# Exploring a nanobody's interface with a copper(I)-binding protein

The target is a copper(I)-binding protein from Nevskiaceae: MNPRRAIAAVLAIASASASAQPSAHVLSATDAWIREAPPGATVMAGYVVLHNAGAQPIQCHAARGDDFGAIEIHRTVIEDGRSRMLRDQTVEVPPHGRAELAPGGYHLMLFRPQRPFTAGDTTRLRIDCGEHSVETVFTIRKG

The starting binder is a nanobody, numbered sequentially along its chain: QVQLQESGGGLVQAGGSLRLSCAASGNNLEDNPVGWYRQAPGKEREFVAAILFGGRTDYADSVKGRFTISRDNAKNTVYLQMNSLKPEDTAVYYCASDVYRYWGQGTQVTVSS

Co-folded model of the target and the binder:
Amino acid sequence: MNPRRAIAAVLAIASASASAQPSAHVLSATDAWIREAPPGATVMAGYVVLHNAGAQPIQCHAARGDDFGAIEIHRTVIEDGRSRMLRDQTVEVPPHGRAELAPGGYHLMLFRPQRPFTAGDTTRLRIDCGEHSVETVFTIRKG
Amino acid sequence: QVQLQESGGGLVQAGGSLRLSCAASGNNLEDNPVGWYRQAPGKEREFVAAILFGGRTDYADSVKGRFTISRDNAKNTVYLQMNSLKPEDTAVYYCASDVYRYWGQGTQVTVSS
């Protein structure tokens, strides 16, 4: 005559997927390019389309790349029939939307290229958007 | 809409001086990086000088100490003062604004020995 029923408590280890929220999927970039400059040029301009898959607006305020001494976000505007360039801009990427950095509008001002660039060359830049960032390849092209 | 017009080119003896002008319409040059570039026969167009935001200036090594870029905001005009000219400075000189989006037609500089 034996034994007592043992109730086995199954300890379910919930593996909290310590998955970092995939922030790289929230902010993305397409159509990244830089206008070719004459040899020895000290500034260049870069363009890109930023995509926000998220429900919250994303504010992009800086960029960097190892091939440039400094990068600023600028905007060309038309005031009184004349174009002007505004420095130190922030680009908002709307929820479920996009923002275009394109000729005649927002662009990356690329200071002090650290090596020569010709059409077909590439460089990697990072765009800083608070807790979101995106790295993408920019292609040098004519025009 | 945007137009750049260079002027002030010509023939000068070695050691002489010229002042080039780049007058703009449709642009505000004060808020726009402006540069001078030159192209000699059979060569690529090359950087000479630029004036940036805040009045910062950059020069090609070959012209440092001889050339000075400046800006007159009231005239919406950028200048290139070229001193101690050498035959090697012979080229068509172009101004550009809006980071190579707009170019002038060029002005010829010929330095005779």

All structures and effects described here are computed predictions, not measurements.

## 1. What do G to T at position 26 and F to N at position 53 do?

Predicted affinity holds steady, so the starting design remains the incumbent. In CDR1, T26 keeps glycine's backbone-to-backbone hydrogen bond with target S83 but loses a second bond to that residue. In CDR2, the smaller N53 still meets target R87 but no longer reaches target H74.

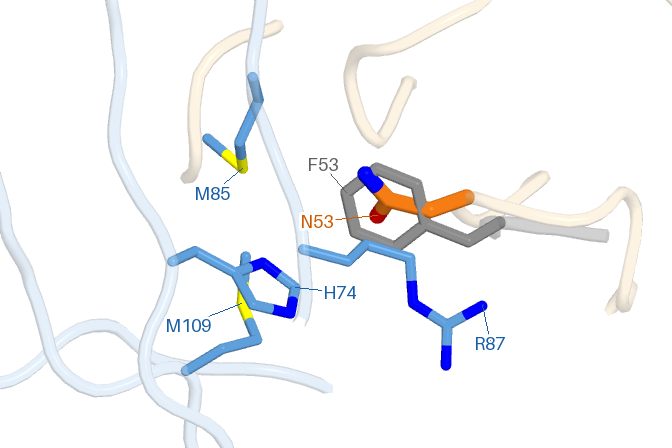
F to N at position 53 near target H74, M85, R87 and M109, with the old side chain gray, the new one orange and the target blue. Only one of the repeated predictions is pictured each time, with dashes for its possible hydrogen bonds; the text follows the consensus of the predictions, so the two can differ.

## 2. What about G to R at position 26 with N to F at position 28?

Predicted affinity is about the same, and the incumbent stays. Both CDR1 positions give up their backbone bonds to target S83, though F28 rests against it. The loop seems to compensate: binder N27 takes over the backbone pairing, and binder E30 forms a salt bridge with target R82.

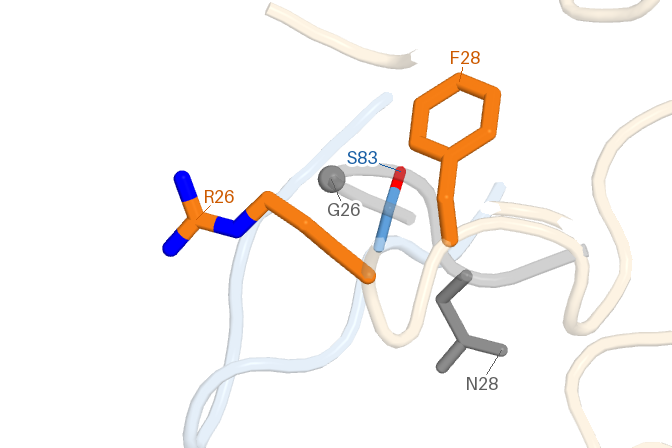
G to R at position 26 and N to F at position 28 beside target S83, with the old binder overlaid on the new pose.

## 3. How does R to I at position 56 fare alongside D to V at position 98?

Predicted affinity decreases sharply, and the pair is dropped. I56 removes a CDR2 positive charge near target R112, while V98 in CDR3 contacts target V43 and M44, where aspartate had hardly engaged the target at all. Both sound helpful, but the pose shifts, breaking binder G26's backbone pairing with target S83 and binder D31's salt bridge with target R84. Either mutation could be responsible.

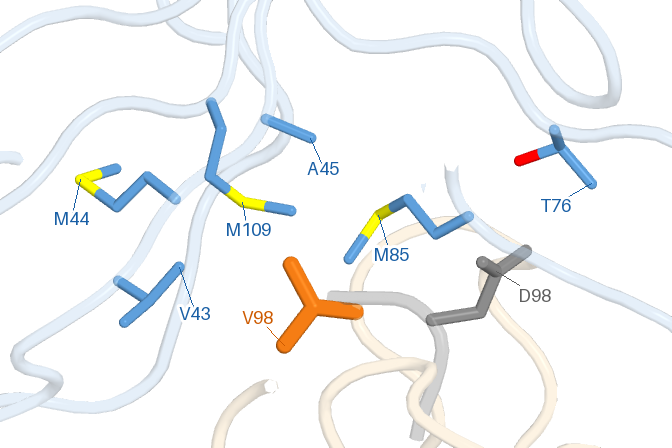
D to V at position 98 among target V43, M44, T76 and M85.

## 4. What comes of N to D at position 28 and D to T at position 31?

Predicted affinity increases, making this the new incumbent. The salt bridge to target R84 moves along CDR1 from position 31 to D28, which retains the backbone bond to target S83. T31 lies against target R84 and M85 and hydrogen-bonds to the M85 backbone. The pair probably works by keeping the charge pairing while adding a polar anchor, though this round cannot divide the credit.

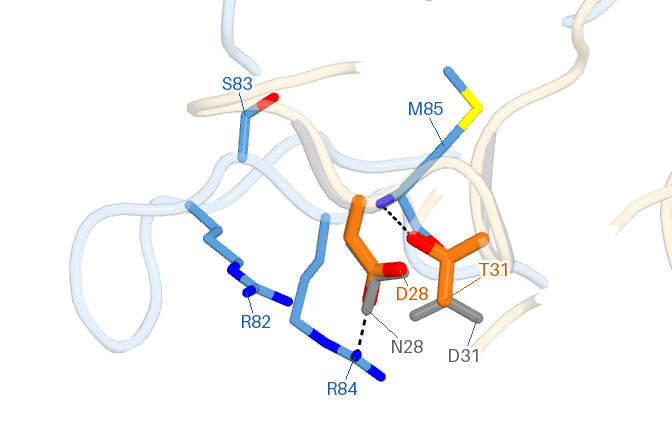
N to D at position 28 and D to T at position 31 along target R82, S83, R84 and M85.

## 5. Does R to D at position 101 change anything?

Very little: predicted affinity stays level, and the incumbent stands. In CDR3, R101 touches target P103 and sits close to the like-charged target R35. D101 turns that pairing into a salt bridge, but the P103 contact disappears, as does binder T31's contact with target M85. The gain and losses may cancel.

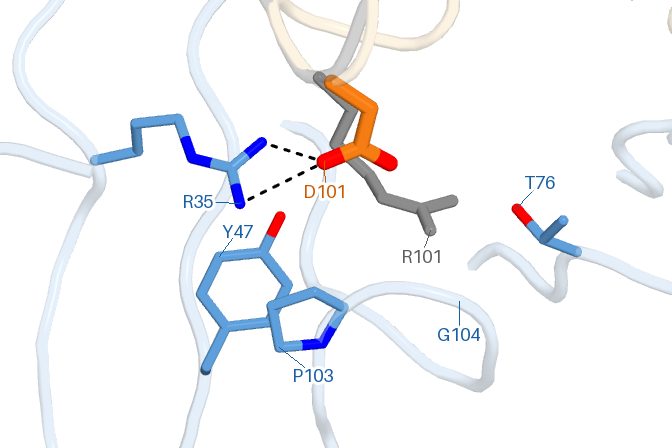
R to D at position 101 near target R35, Y47 and P103.

## 6. And F to Q at position 53 with R to E at position 101?

This pair leaves predicted affinity essentially unchanged and is set aside. The incumbent's F53 spreads across target H74, M85, R87, M109 and F111. Q53 keeps only R87 from that packing but adds a hydrogen bond to the M85 backbone, perhaps an even trade. E101 merely grazes target R35, forming no salt bridge.

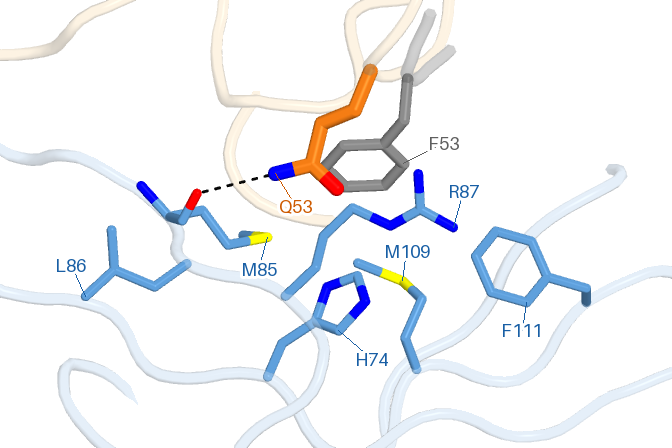
F to Q at position 53 among target H74, M85, R87, M109 and F111.

## 7. What follows from D to T at position 28 and D to G at position 98?

A large decrease in predicted affinity rules the pair out. T28 keeps the backbone bond to target S83 but, being neutral, loses the salt bridge to target R84. Binder T31 also lets go of target M85.

Position 98 has little target contact as either residue, yet both rounds that replace D98 fare badly. It may help shape CDR3, although it is never changed alone.

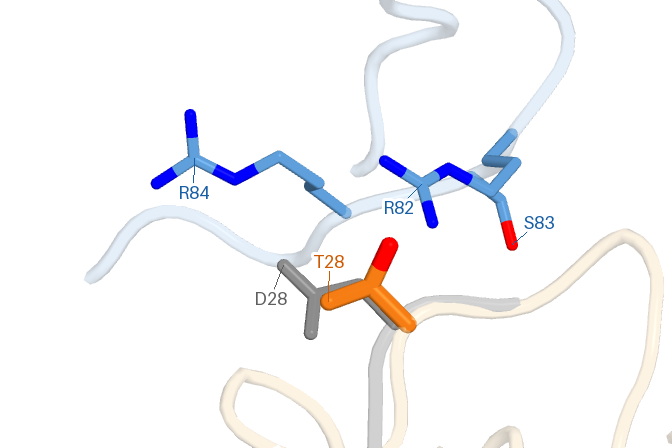
D to T at position 28 beside target R82, S83 and R84.

## 8. What happens with T to I at position 31?

Predicted affinity decreases, so T31 stays. Isoleucine is branched like threonine but has no hydroxyl. It still touches target R84, while losing both the packing and the hydrogen bond with target M85. Binder N32 picks up bonds to the target backbone at S83 and M85, apparently without making up the difference.

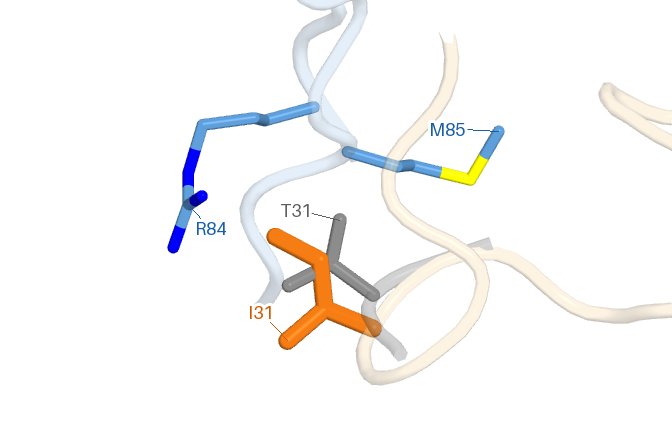
T to I at position 31 next to target R84 and M85.

## 9. Does N to Q at position 32 matter?

Predicted affinity hardly moves, and the mutation is not kept. The longer amide touches target M85 just as asparagine does. Binder P33 loses its own contact with M85, and binder L52 its contact with target V43, at no evident cost.

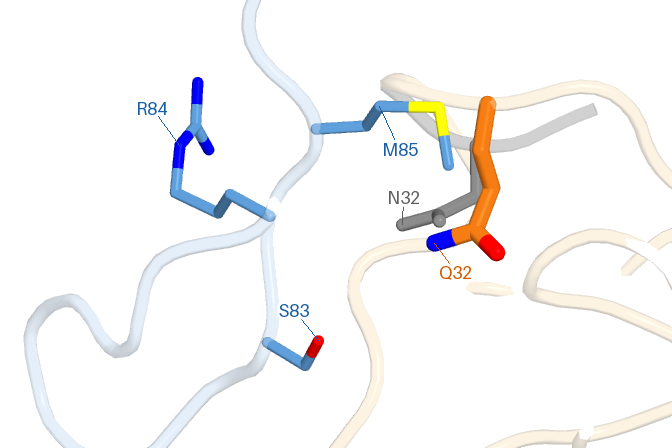
N to Q at position 32 near target S83, R84 and M85.

## 10. What is the effect of Y to A at position 100?

There is no appreciable change in predicted affinity, and the incumbent remains. In CDR3, Y100 covers target A37, P38 and V43 and hydrogen-bonds to the V43 backbone. Alanine gives up all of this. Binder framework residues E44 and R45 gain contacts with target P39 and P38 respectively, which may offset the missing ring.

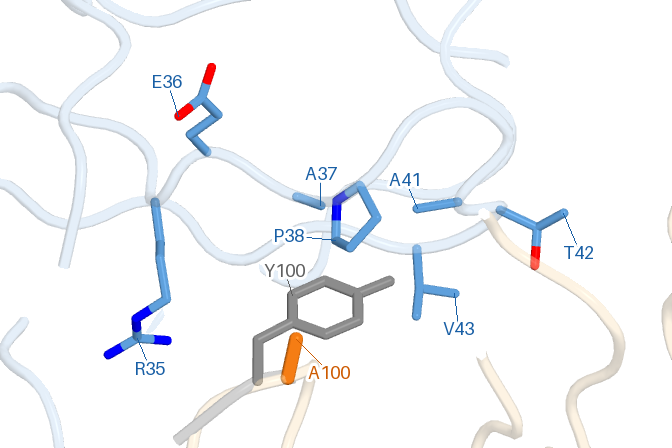
Y to A at position 100 near target R35, A37, P38 and V43.

## 11. How about D to S at position 58 with Y to M at position 100?

Predicted affinity comes out about even, so neither is carried forward. In CDR2, S58 preserves the hydrogen bond to target T42 with less packing, suggesting that the bond needs no charge. M100 lies along target A37, P38 and A41 but cannot replace tyrosine's hydrogen bond. Binder R45 again meets target P38.

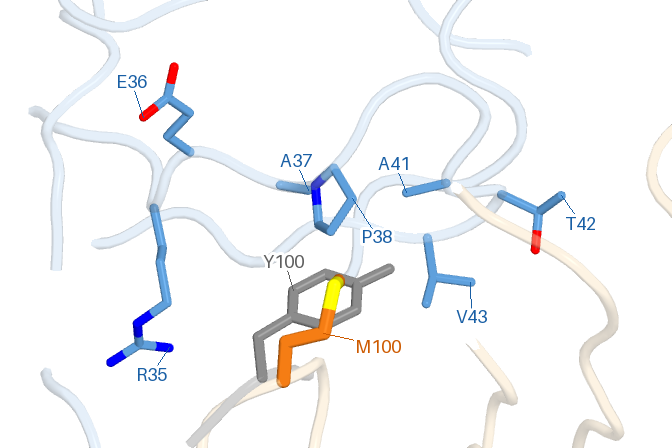
Y to M at position 100 beside target A37, P38, A41 and V43.

## 12. Where does Y to H at position 100 lead?

It leads to an increase in predicted affinity, and H100 joins D28 and T31 in the incumbent. The smaller ring retains only the contact with target A37, while binder R45 settles against target P38. That R45 contact also appears with alanine and methionine, which bring no gain, so the contacts do not explain histidine's advantage.

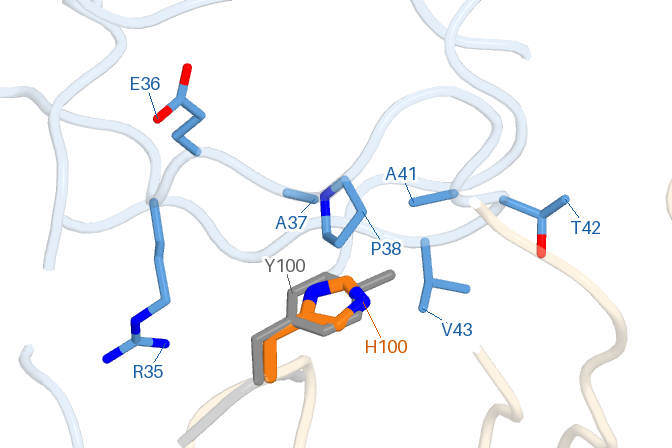
Y to H at position 100 near target A37, P38 and V43.

## 13. What does A to G at position 50 do?

Predicted affinity is much as before, and A50 stays. This CDR2 alanine only brushes target T42, and glycine makes no lasting contact. Nearby, binder L52 loses target V43 and binder F53 loses target M85 and M109, suggesting some slack in this loop's packing.

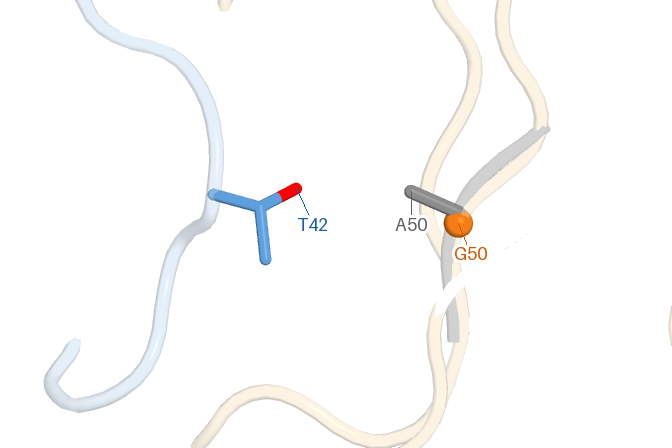
A to G at position 50 beside target T42.

## 14. How does T to K at position 31 compare?

The two are on a par in predicted affinity, so threonine is retained. K31 rests against target R84 despite their like charges and bonds to the target M85 backbone through its own backbone. Threonine and lysine both make a hydrogen bond to M85 and isoleucine does not, which suggests the bond matters more than the residue supplying it.

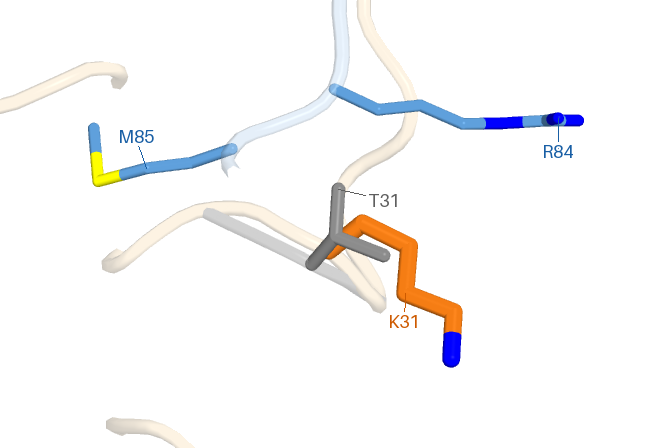
T to K at position 31 next to target R84 and M85.

## 15. Does G to N at position 26 make a difference?

No real difference in predicted affinity emerges, and the incumbent holds. N26 maintains the backbone pairing with target S83, an interaction that needs no particular side chain.

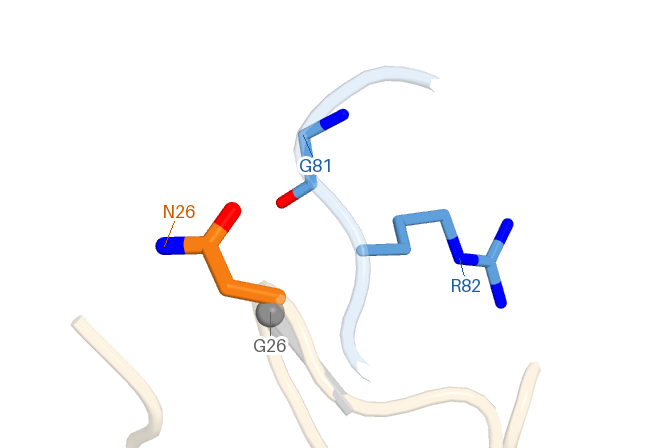
G to N at position 26 near target G81 and R82.

## 16. What about N to I at position 27?

Predicted affinity stays flat, and the mutation is left behind. This CDR1 position swaps a hydrogen bond to target S83 for nonpolar contact with the same residue. That bond also vanishes in several other neutral rounds, so it looks dispensable.

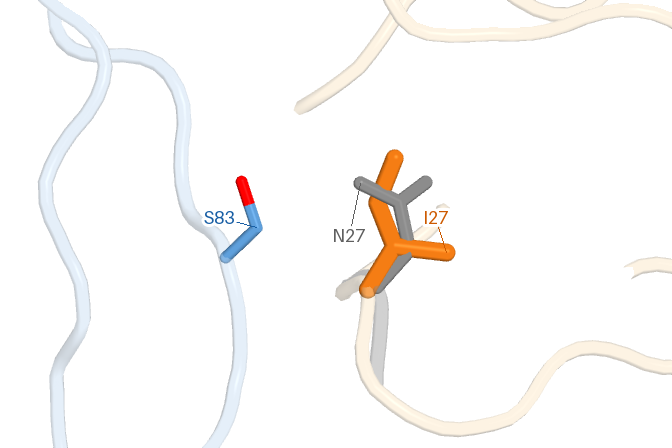
N to I at position 27 beside target S83.

## 17. What do T to I at position 31 and P to N at position 33 do together?

Predicted affinity decreases steeply, and the pair is discarded. I31 has no stable target contact, and N33 only skims target M85 and M109, where proline sat against both. Binder D28 also loses its salt bridge to target R84. Isoleucine alone was already unfavorable on an earlier incumbent, and removing a rigid, nonpolar proline may further loosen CDR1.

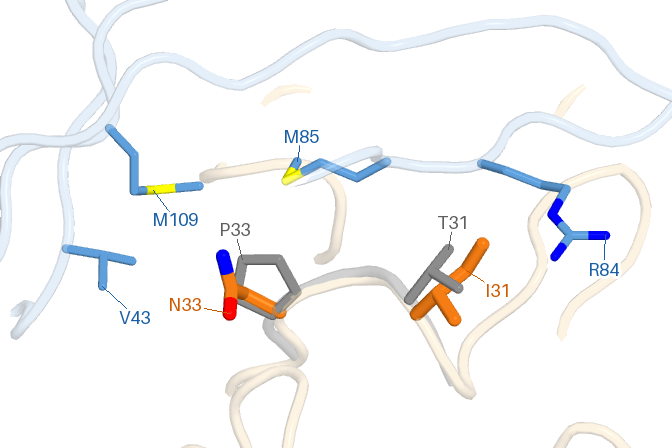
T to I at position 31 and P to N at position 33 near target V43, R84, M85 and M109.

## What this target wants

The best design comes from round 12 and combines D28, T31 and H100. Its modelled interface is confident, and its predicted affinity is far above that of the start.

Its sequence is: QVQLQESGGGLVQAGGSLRLSCAASGNDLETNPVGWYRQAPGKEREFVAAILFGGRTDYADSVKGRFTISRDNAKNTVYLQMNSLKPEDTAVYYCASDVHRYWGQGTQVTVSS

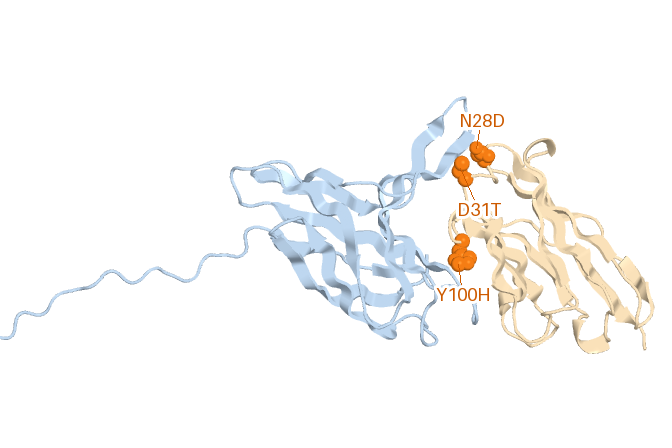
The final complex, with the target pale blue, the binder pale orange and the side chains that differ from the start as orange spheres.

The predictions favor a CDR1 fitted closely to the target strand from S83 to M85. That means backbone bonds from binder positions 26 and 28, an aspartate at 28 facing target R84, and a residue at 31, such as threonine, that hydrogen-bonds to the M85 backbone. Binder P33, resting on the target's M85 and M109, looks worth keeping.

Elsewhere, binder V99 supplies nonpolar contact with target V43, M44, A45 and M109, while framework residues Y37, R45, F47 and W103 meet the target loop from P38 to T42. These positions are never varied, so their importance is inferred from contacts alone. Histidine is the preferred residue among those tried at binder position 100. Binder positions 26, 27, 32, 50, 53, 58 and 101 appear tolerant, and opposing the charge of target R35 brings no predicted gain.

The predictions argue against isoleucine at 31 and against combinations that break the salt bridge to target R84. They also suggest caution in replacing binder D98, however little of the target it touches.